# Reading the Interface of a YtxJ Minibinder

The starting design is an 84-residue minibinder that lays two helices against its target, the bacillithiol system redox-active protein YtxJ from Bacteroidota. All structures and binding effects here are computed predictions, not laboratory measurements.

Target sequence: MFLRRGKGDRDTTAKKLNGGSGSTNPTPWIPLREVSQIQEIKSQSRKSPVVIFKHSTRCSISAMALNRLEREFDQARMGESPIYFLDLISFREVSNQVAEEFEVMHQSPQVLVIKGEECVYDDSHMGINFADLAQQVS

Starting design: SRLDRILNPQEKREELAELRVMLPESFQELEERMEEYEEVLEEIEEEGMGEEGRKDKAFAQLEIVSTIGMIISLLRHMRSVLNQ

Predicted structure:
Amino acid sequence: MFLRRGKGDRDTTAKKLNGGSGSTNPTPWIPLREVSQIQEIKSQSRKSPVVIFKHSTRCSISAMALNRLEREFDQARMGESPIYFLDLISFREVSNQVAEEFEVMHQSPQVLVIKGEECVYDDSHMGINFADLAQQVS
Amino acid sequence: SRLDRILNPQEKREELAELRVMLPESFQELEERMEEYEEVLEEIEEEGMGEEGRKDKAFAQLEIVSTIGMIISLLRHMRSVLNQ
């Protein structure tokens, strides 16, 4: 479903219901875990823009960026654009191939928008936000 | 967190307080990335570069560059909050 990273292993049951959105419409993350999925992403990008979010499980800024994207997520603005989640620490080979395939310098965290098999937008660190992302996929 | 809107004084204090915590954490992360890079270099000196060594070195370097970019992004954000 979705991945959350915060400081330590604190109990977040009540906090997730309040701060992490207790909504019934979580962000529809598609796990990106195999290099072969990159060709599927390219194919999908010919029909609708495709979003890739690269998350670092060892970076507090990445956890903040993820929480912010999930909090601000609005399906109506995303239309039919798929949104992929890449754990760039656990799946380094996939992360390397994304950077190579789409010719974008690796950043951690990073968001990419793929249209017509090419990366047309990327941002990183404090620049990652849903409003800008939604403009790119519309 | 982004400065798309003007923050009131209380919001500014809260934002700056959060940034003051995050900034030292980001320097610690930079230290960790530098240590990982040194470990990769030591492994290469001992076992030879090879294709995996080349990939490991390139990844570790890019992670350092990204962490530097992260620190710069935090500093720019802090400056923007203060300039409001």

The binder's first helix runs past the target's Arg58, Ser60, Ile61 and Met64. Its second reaches from the target's Arg92 across loops carrying His106, Ser108, His125 and Met126. Each mutant is compared with the baseline, the best design so far.

## 1. Aspartate in place of Phe59

Can aspartate stand in for the second helix's Phe59, which rests against the target's Arg92? Predicted affinity falls. No reliable bound arrangement emerges, suggesting that an opposite charge cannot replace the ring's packing against arginine.

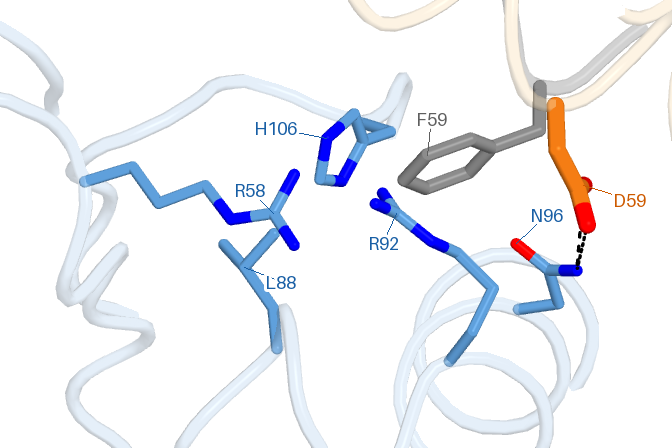
Aspartate (orange) in place of Phe59 (gray), with target residues including Leu88 and Arg92 in blue. The close-ups each come from a single predicted structure, whose polar contacts are dashed; only those that persist from model to model count as bonds in the text.

## 2. Isoleucine in place of Met22

What does isoleucine do in place of the first helix's Met22, which touches the target's Ile61 and Met64? Predicted affinity hardly moves, and methionine stays. Isoleucine meets the target's Ser60 as the binder shifts, and new salt bridges to target Arg68 may offset contacts lost along the second helix.

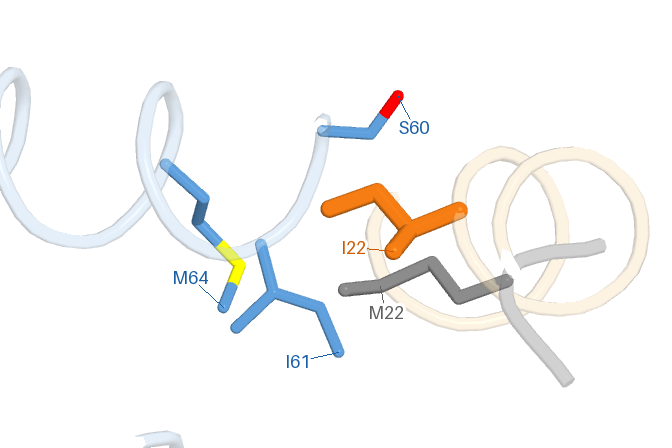
Isoleucine in place of Met22, with target Ser60, Ile61 and Met64.

## 3. Serine in place of Leu74

Leu74, on the second helix, lies against the target's Ile61 and Met126, so how does serine fare there? The calculation strongly disfavors it. The binder finds no convincing placement, probably because a small polar group cannot cover this hydrophobic patch.

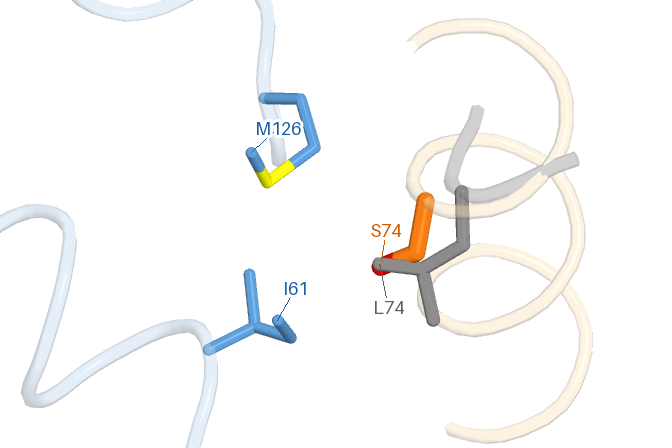
Serine in place of Leu74, with target Ile61 and Met126.

## 4. Tyrosine in place of Glu36

What if tyrosine replaces the first helix's Glu36, which forms a salt bridge with the target's Arg58? The edit is expected to hurt badly. There is no dependable structure to inspect, but the lost charge pairing is a plausible cause.

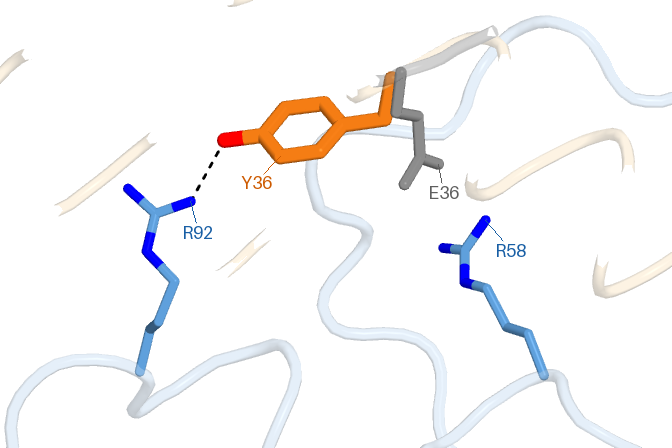
Tyrosine in place of Glu36, with target Arg58 and Arg92.

## 5. Isoleucine in place of Glu63

The second helix's Glu63 pairs with the target's Arg58 and hydrogen-bonds to its His106. How does isoleucine compare? Predicted affinity falls sharply. The complex becomes uncertain, perhaps because a hydrocarbon can supply neither polar interaction.

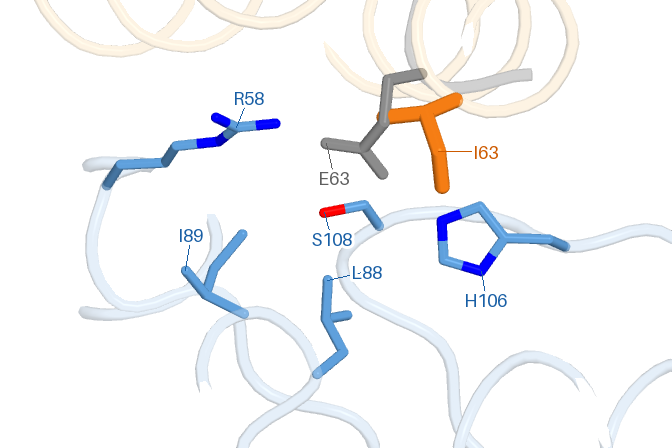
Isoleucine in place of Glu63, overlaid on the earlier pose with target Arg58, His106 and Ser108.

## 6. Isoleucine in place of Arg33

Arg33, on the first helix, leans against the target's Arg58 despite their like charges. What happens with neutral isoleucine? This mutant underperforms severely in silico. No trustworthy pose results, so any relief from repulsion may be outweighed by the loss of a long packing surface.

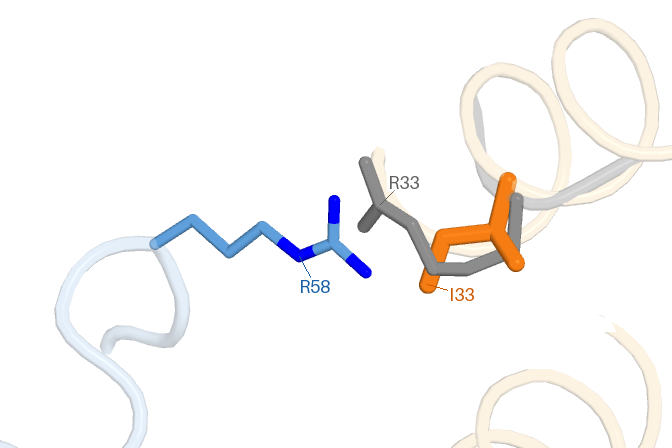
Isoleucine in place of Arg33, overlaid on the earlier pose with target Arg58.

## 7. Glycine in place of Met22

What follows when glycine removes the side chain that Met22 sets against the target's Ile61 and Met64? The edit is predicted to be harmful. The binder shifts and glycine only grazes this patch, likely sacrificing packing and some helix stability.

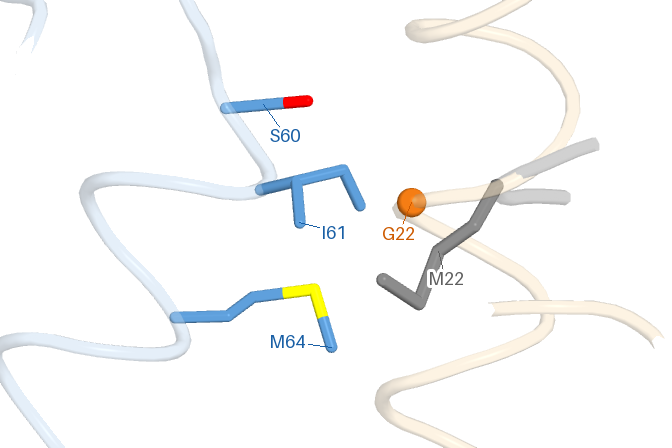
Glycine in place of Met22, with target Ser60, Ile61 and Met64.

## 8. Asparagine in place of Met70

The second helix's Met70 contacts the target's Ile61 and His125. How does a shorter, polar asparagine fare? Predicted affinity rises greatly, and this mutant becomes the baseline.

Asparagine keeps both contacts and adds hydrogen bonds to the target's His125 and Ser108 backbone. As the pose shifts, binder Glu15 pairs with target Arg68, while binder Ser66 gives up its bonds to His125. The amide probably satisfies polar groups that methionine could only cover.

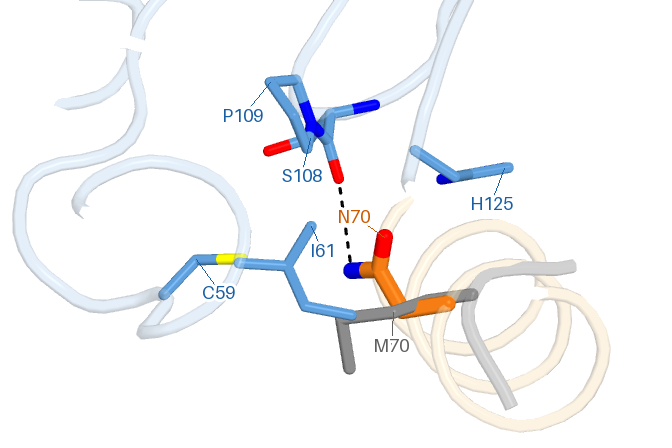
Asparagine in place of Met70, with target Ile61, Ser108 and His125.

## 9. Leucine in place of Met22

And leucine, where Met22 meets the target's Ile61 and Met64? It is favored by the calculation and joins Asn70 in the baseline. Leucine touches both residues plus target Ser60, which also gains a hydrogen bond from binder Glu25. Its compact, helix-friendly shape may seat the first helix better, although the second loses bonds to target His106 and Gln107.

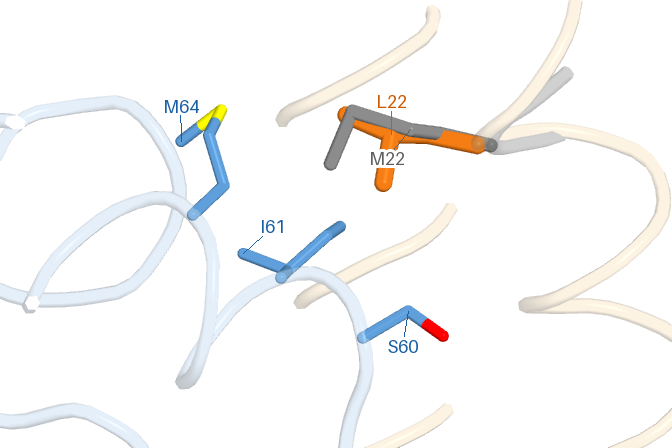
Leucine in place of Met22, with target Ser60, Ile61 and Met64.

## 10. Serine in place of Phe59

Can serine take over from Phe59 against the target's Arg92? The edit is predicted to be very harmful. Serine scarcely reaches Arg92, and binder Asp56 loses its salt bridge to that residue. The broad ring seems to support this end of the interface.

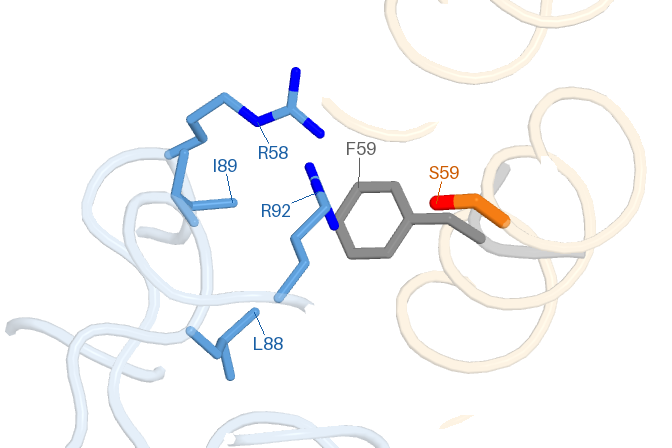
Serine in place of Phe59, with target Leu88, Ile89 and Arg92.

## 11. Tryptophan in place of Arg33

What does tryptophan do where Arg33 presses against the target's positively charged Arg58? It outperforms the baseline in silico and is carried forward with Leu22 and Asn70. The ring lies against both Arg58 and target Ile89, plausibly offering broad packing without repulsion. Elsewhere, binder Glu32 pairs with target Lys7, and binder Glu63 trades its bridge to Arg58 for a hydrogen bond to target His106.

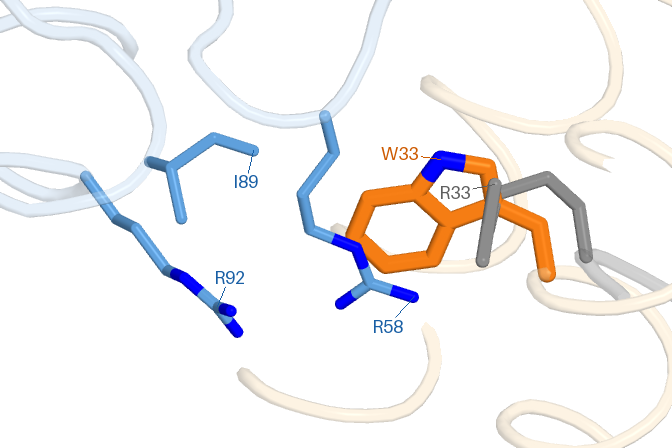
Tryptophan in place of Arg33, with target Arg58, Ile89 and Arg92.

## 12. Methionine in place of Leu74

How does methionine compare with Leu74 on the target's Ile61 and Met126? The calculation disfavors it. Both contacts persist, so they do not explain the result, though greater flexibility or the loss of binder Glu32's bridge to target Lys7 could contribute.

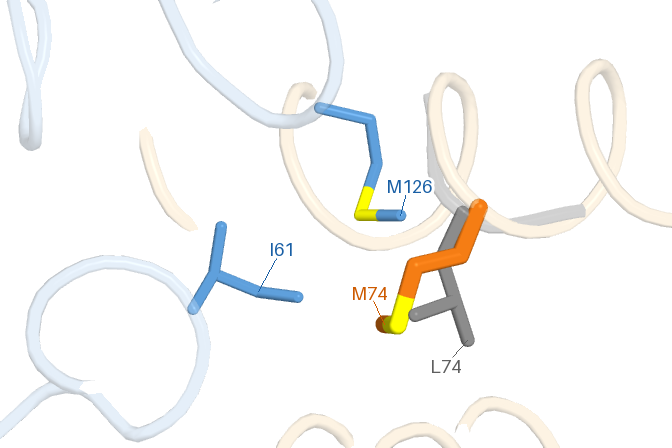
Methionine in place of Leu74, with target Ile61 and Met126.

## 13. Serine in place of Leu22

In the current baseline, Leu22 rests on the target's Ser60. What if it becomes serine? Predicted affinity falls. Serine makes only glancing contact, and binder Glu25 loses its hydrogen bond to Ser60, suggesting that nonpolar bulk steadies this stretch.

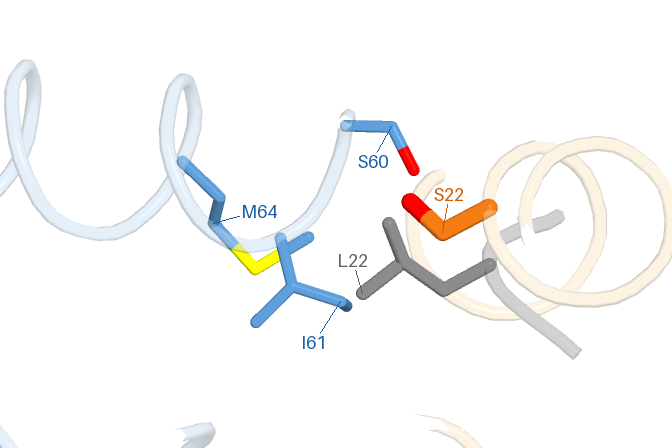
Serine in place of Leu22, with target Ser60, Ile61 and Met64.

## 14. Leucine in place of Gly69

Gly69, on the second helix, just brushes the target's His125. What comes of putting leucine there? The mutant underperforms by a wide margin in silico. No credible complex forms, possibly because there is too little room for the side chain.

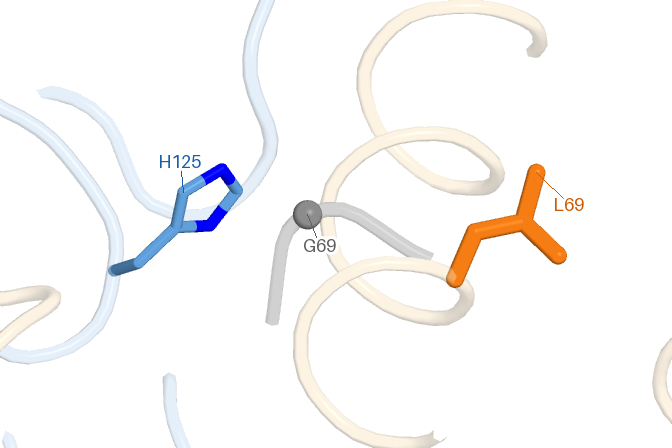
Leucine in place of Gly69, overlaid on the earlier pose with target His125.

## 15. Phenylalanine in place of Leu74

Does phenylalanine suit the spot where Leu74 meets the target's Ile61 and Met126? It is expected to hurt. The ring keeps both partners, while binder Glu32 loses its bridge to target Lys7. Shape may matter as well as hydrophobicity, but the local contacts leave the cause unresolved.

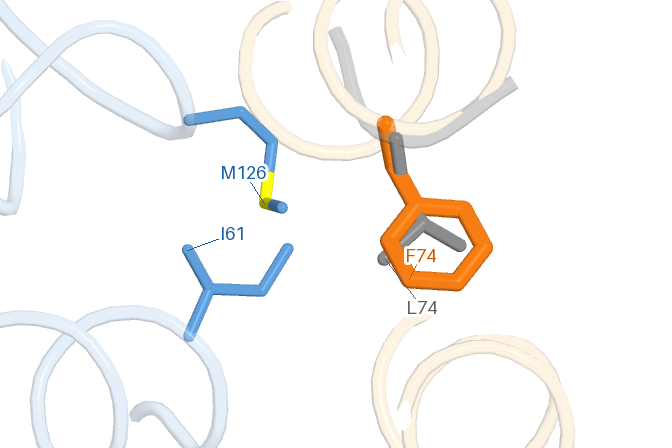
Phenylalanine in place of Leu74, with target Ile61 and Met126.

## 16. Glutamine in place of Glu25

The first helix's Glu25 touches and hydrogen-bonds to the target's Ser60. What does uncharged glutamine do? The edit is predicted to be harmless, with no clear gain, and glutamate stays. Glutamine preserves both interactions, so the charge appears dispensable.

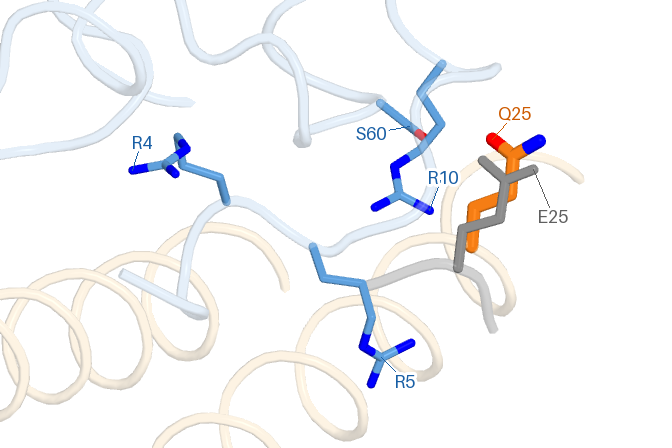
Glutamine in place of Glu25, with target Arg4, Arg10 and Ser60.

## 17. Glutamate in place of Trp33

Trp33 covers the target's Arg58 and Ile89, so how does negatively charged glutamate compare? It is disfavored by the calculation. Glutamate finds no lasting partner, and binder Glu63 loses hydrogen bonds to target His106 and Ser108. Packing seems more useful here than complementary charge.

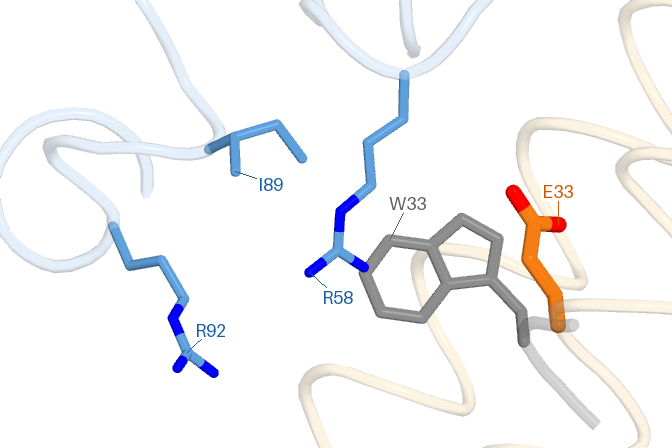
Glutamate in place of Trp33, with target Arg58, Ile89 and Arg92.

## 18. Tyrosine in place of Gln28

What about tyrosine where the first helix's Gln28 skims the target's Arg4? Predicted affinity is about the same, and the baseline stands. Tyrosine merely grazes target Arg10, which suggests a peripheral position.

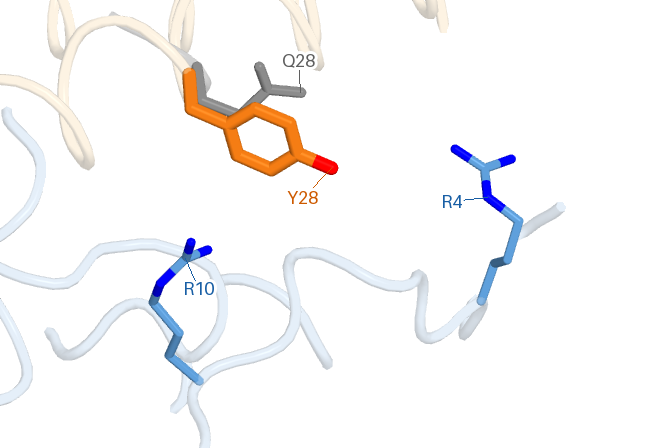
Tyrosine in place of Gln28, with target Arg4 and Arg10.

## 19. Phenylalanine in place of Asn70

Asn70 touches the target's Ile61 and hydrogen-bonds to its His125 and Ser108 backbone. How does phenylalanine fare? Predicted affinity falls steeply. The ring contacts target Ile61, Met64, His125 and Met126 but cannot make the amide's bonds, and the shifted binder loses contacts with target Ser60. Extra packing apparently cannot repay those losses.

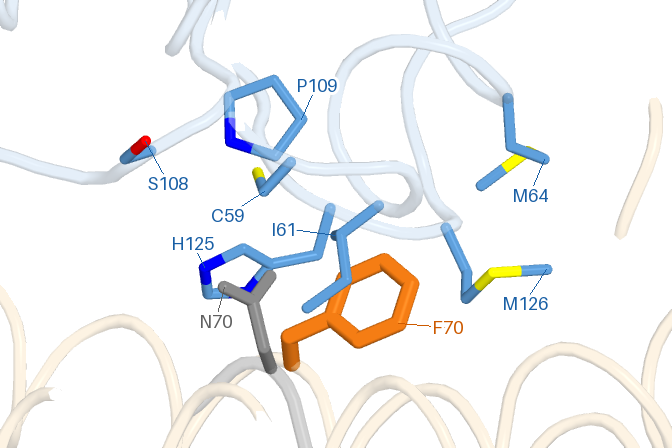
Phenylalanine in place of Asn70, with target Ile61, Ser108, His125 and Met126.

## What the predictions favor

The best design is mutant 11, which far outperforms the start in silico. It carries leucine in place of Met22, tryptophan in place of Arg33 and asparagine in place of Met70, and its interface is modelled with confidence.

Final design: SRLDRILNPQEKREELAELRVLLPESFQELEEWMEEYEEVLEEIEEEGMGEEGRKDKAFAQLEIVSTIGNIISLLRHMRSVLNQ

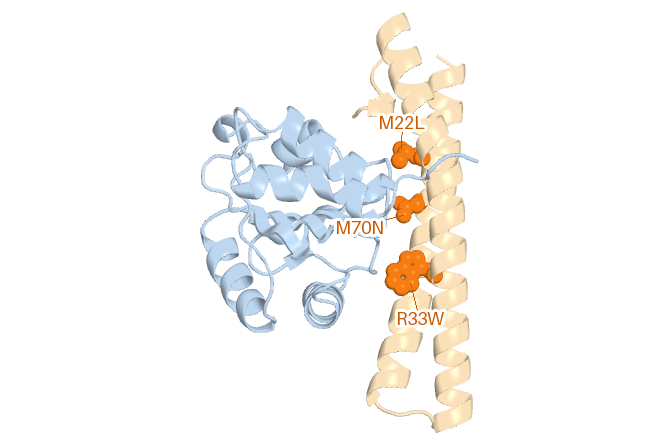
The final complex, with the target pale blue, the binder pale orange and the changed side chains as orange spheres.

Above all, the predictions favor a compact amide at binder position 70, bonding to the target's His125 and Ser108 backbone. They prefer leucine at 22, beside target Ser60, and at 74, against target Ile61 and Met126. Aromatic rings suit 33 and 59, where they cover the target's Arg58, Ile89 and Arg92. Glutamate is favored at 36, pairing with Arg58, and at 63, bonding to target His106 and Ser108.

Binder positions 25 and 28 tolerate the edits tried. The calculations argue against small or acidic replacements for the rings, tiny side chains at 22 or 74, methionine or phenylalanine at 74, loss of the glutamates at 36 and 63, and hydrophobic bulk at 69 or 70.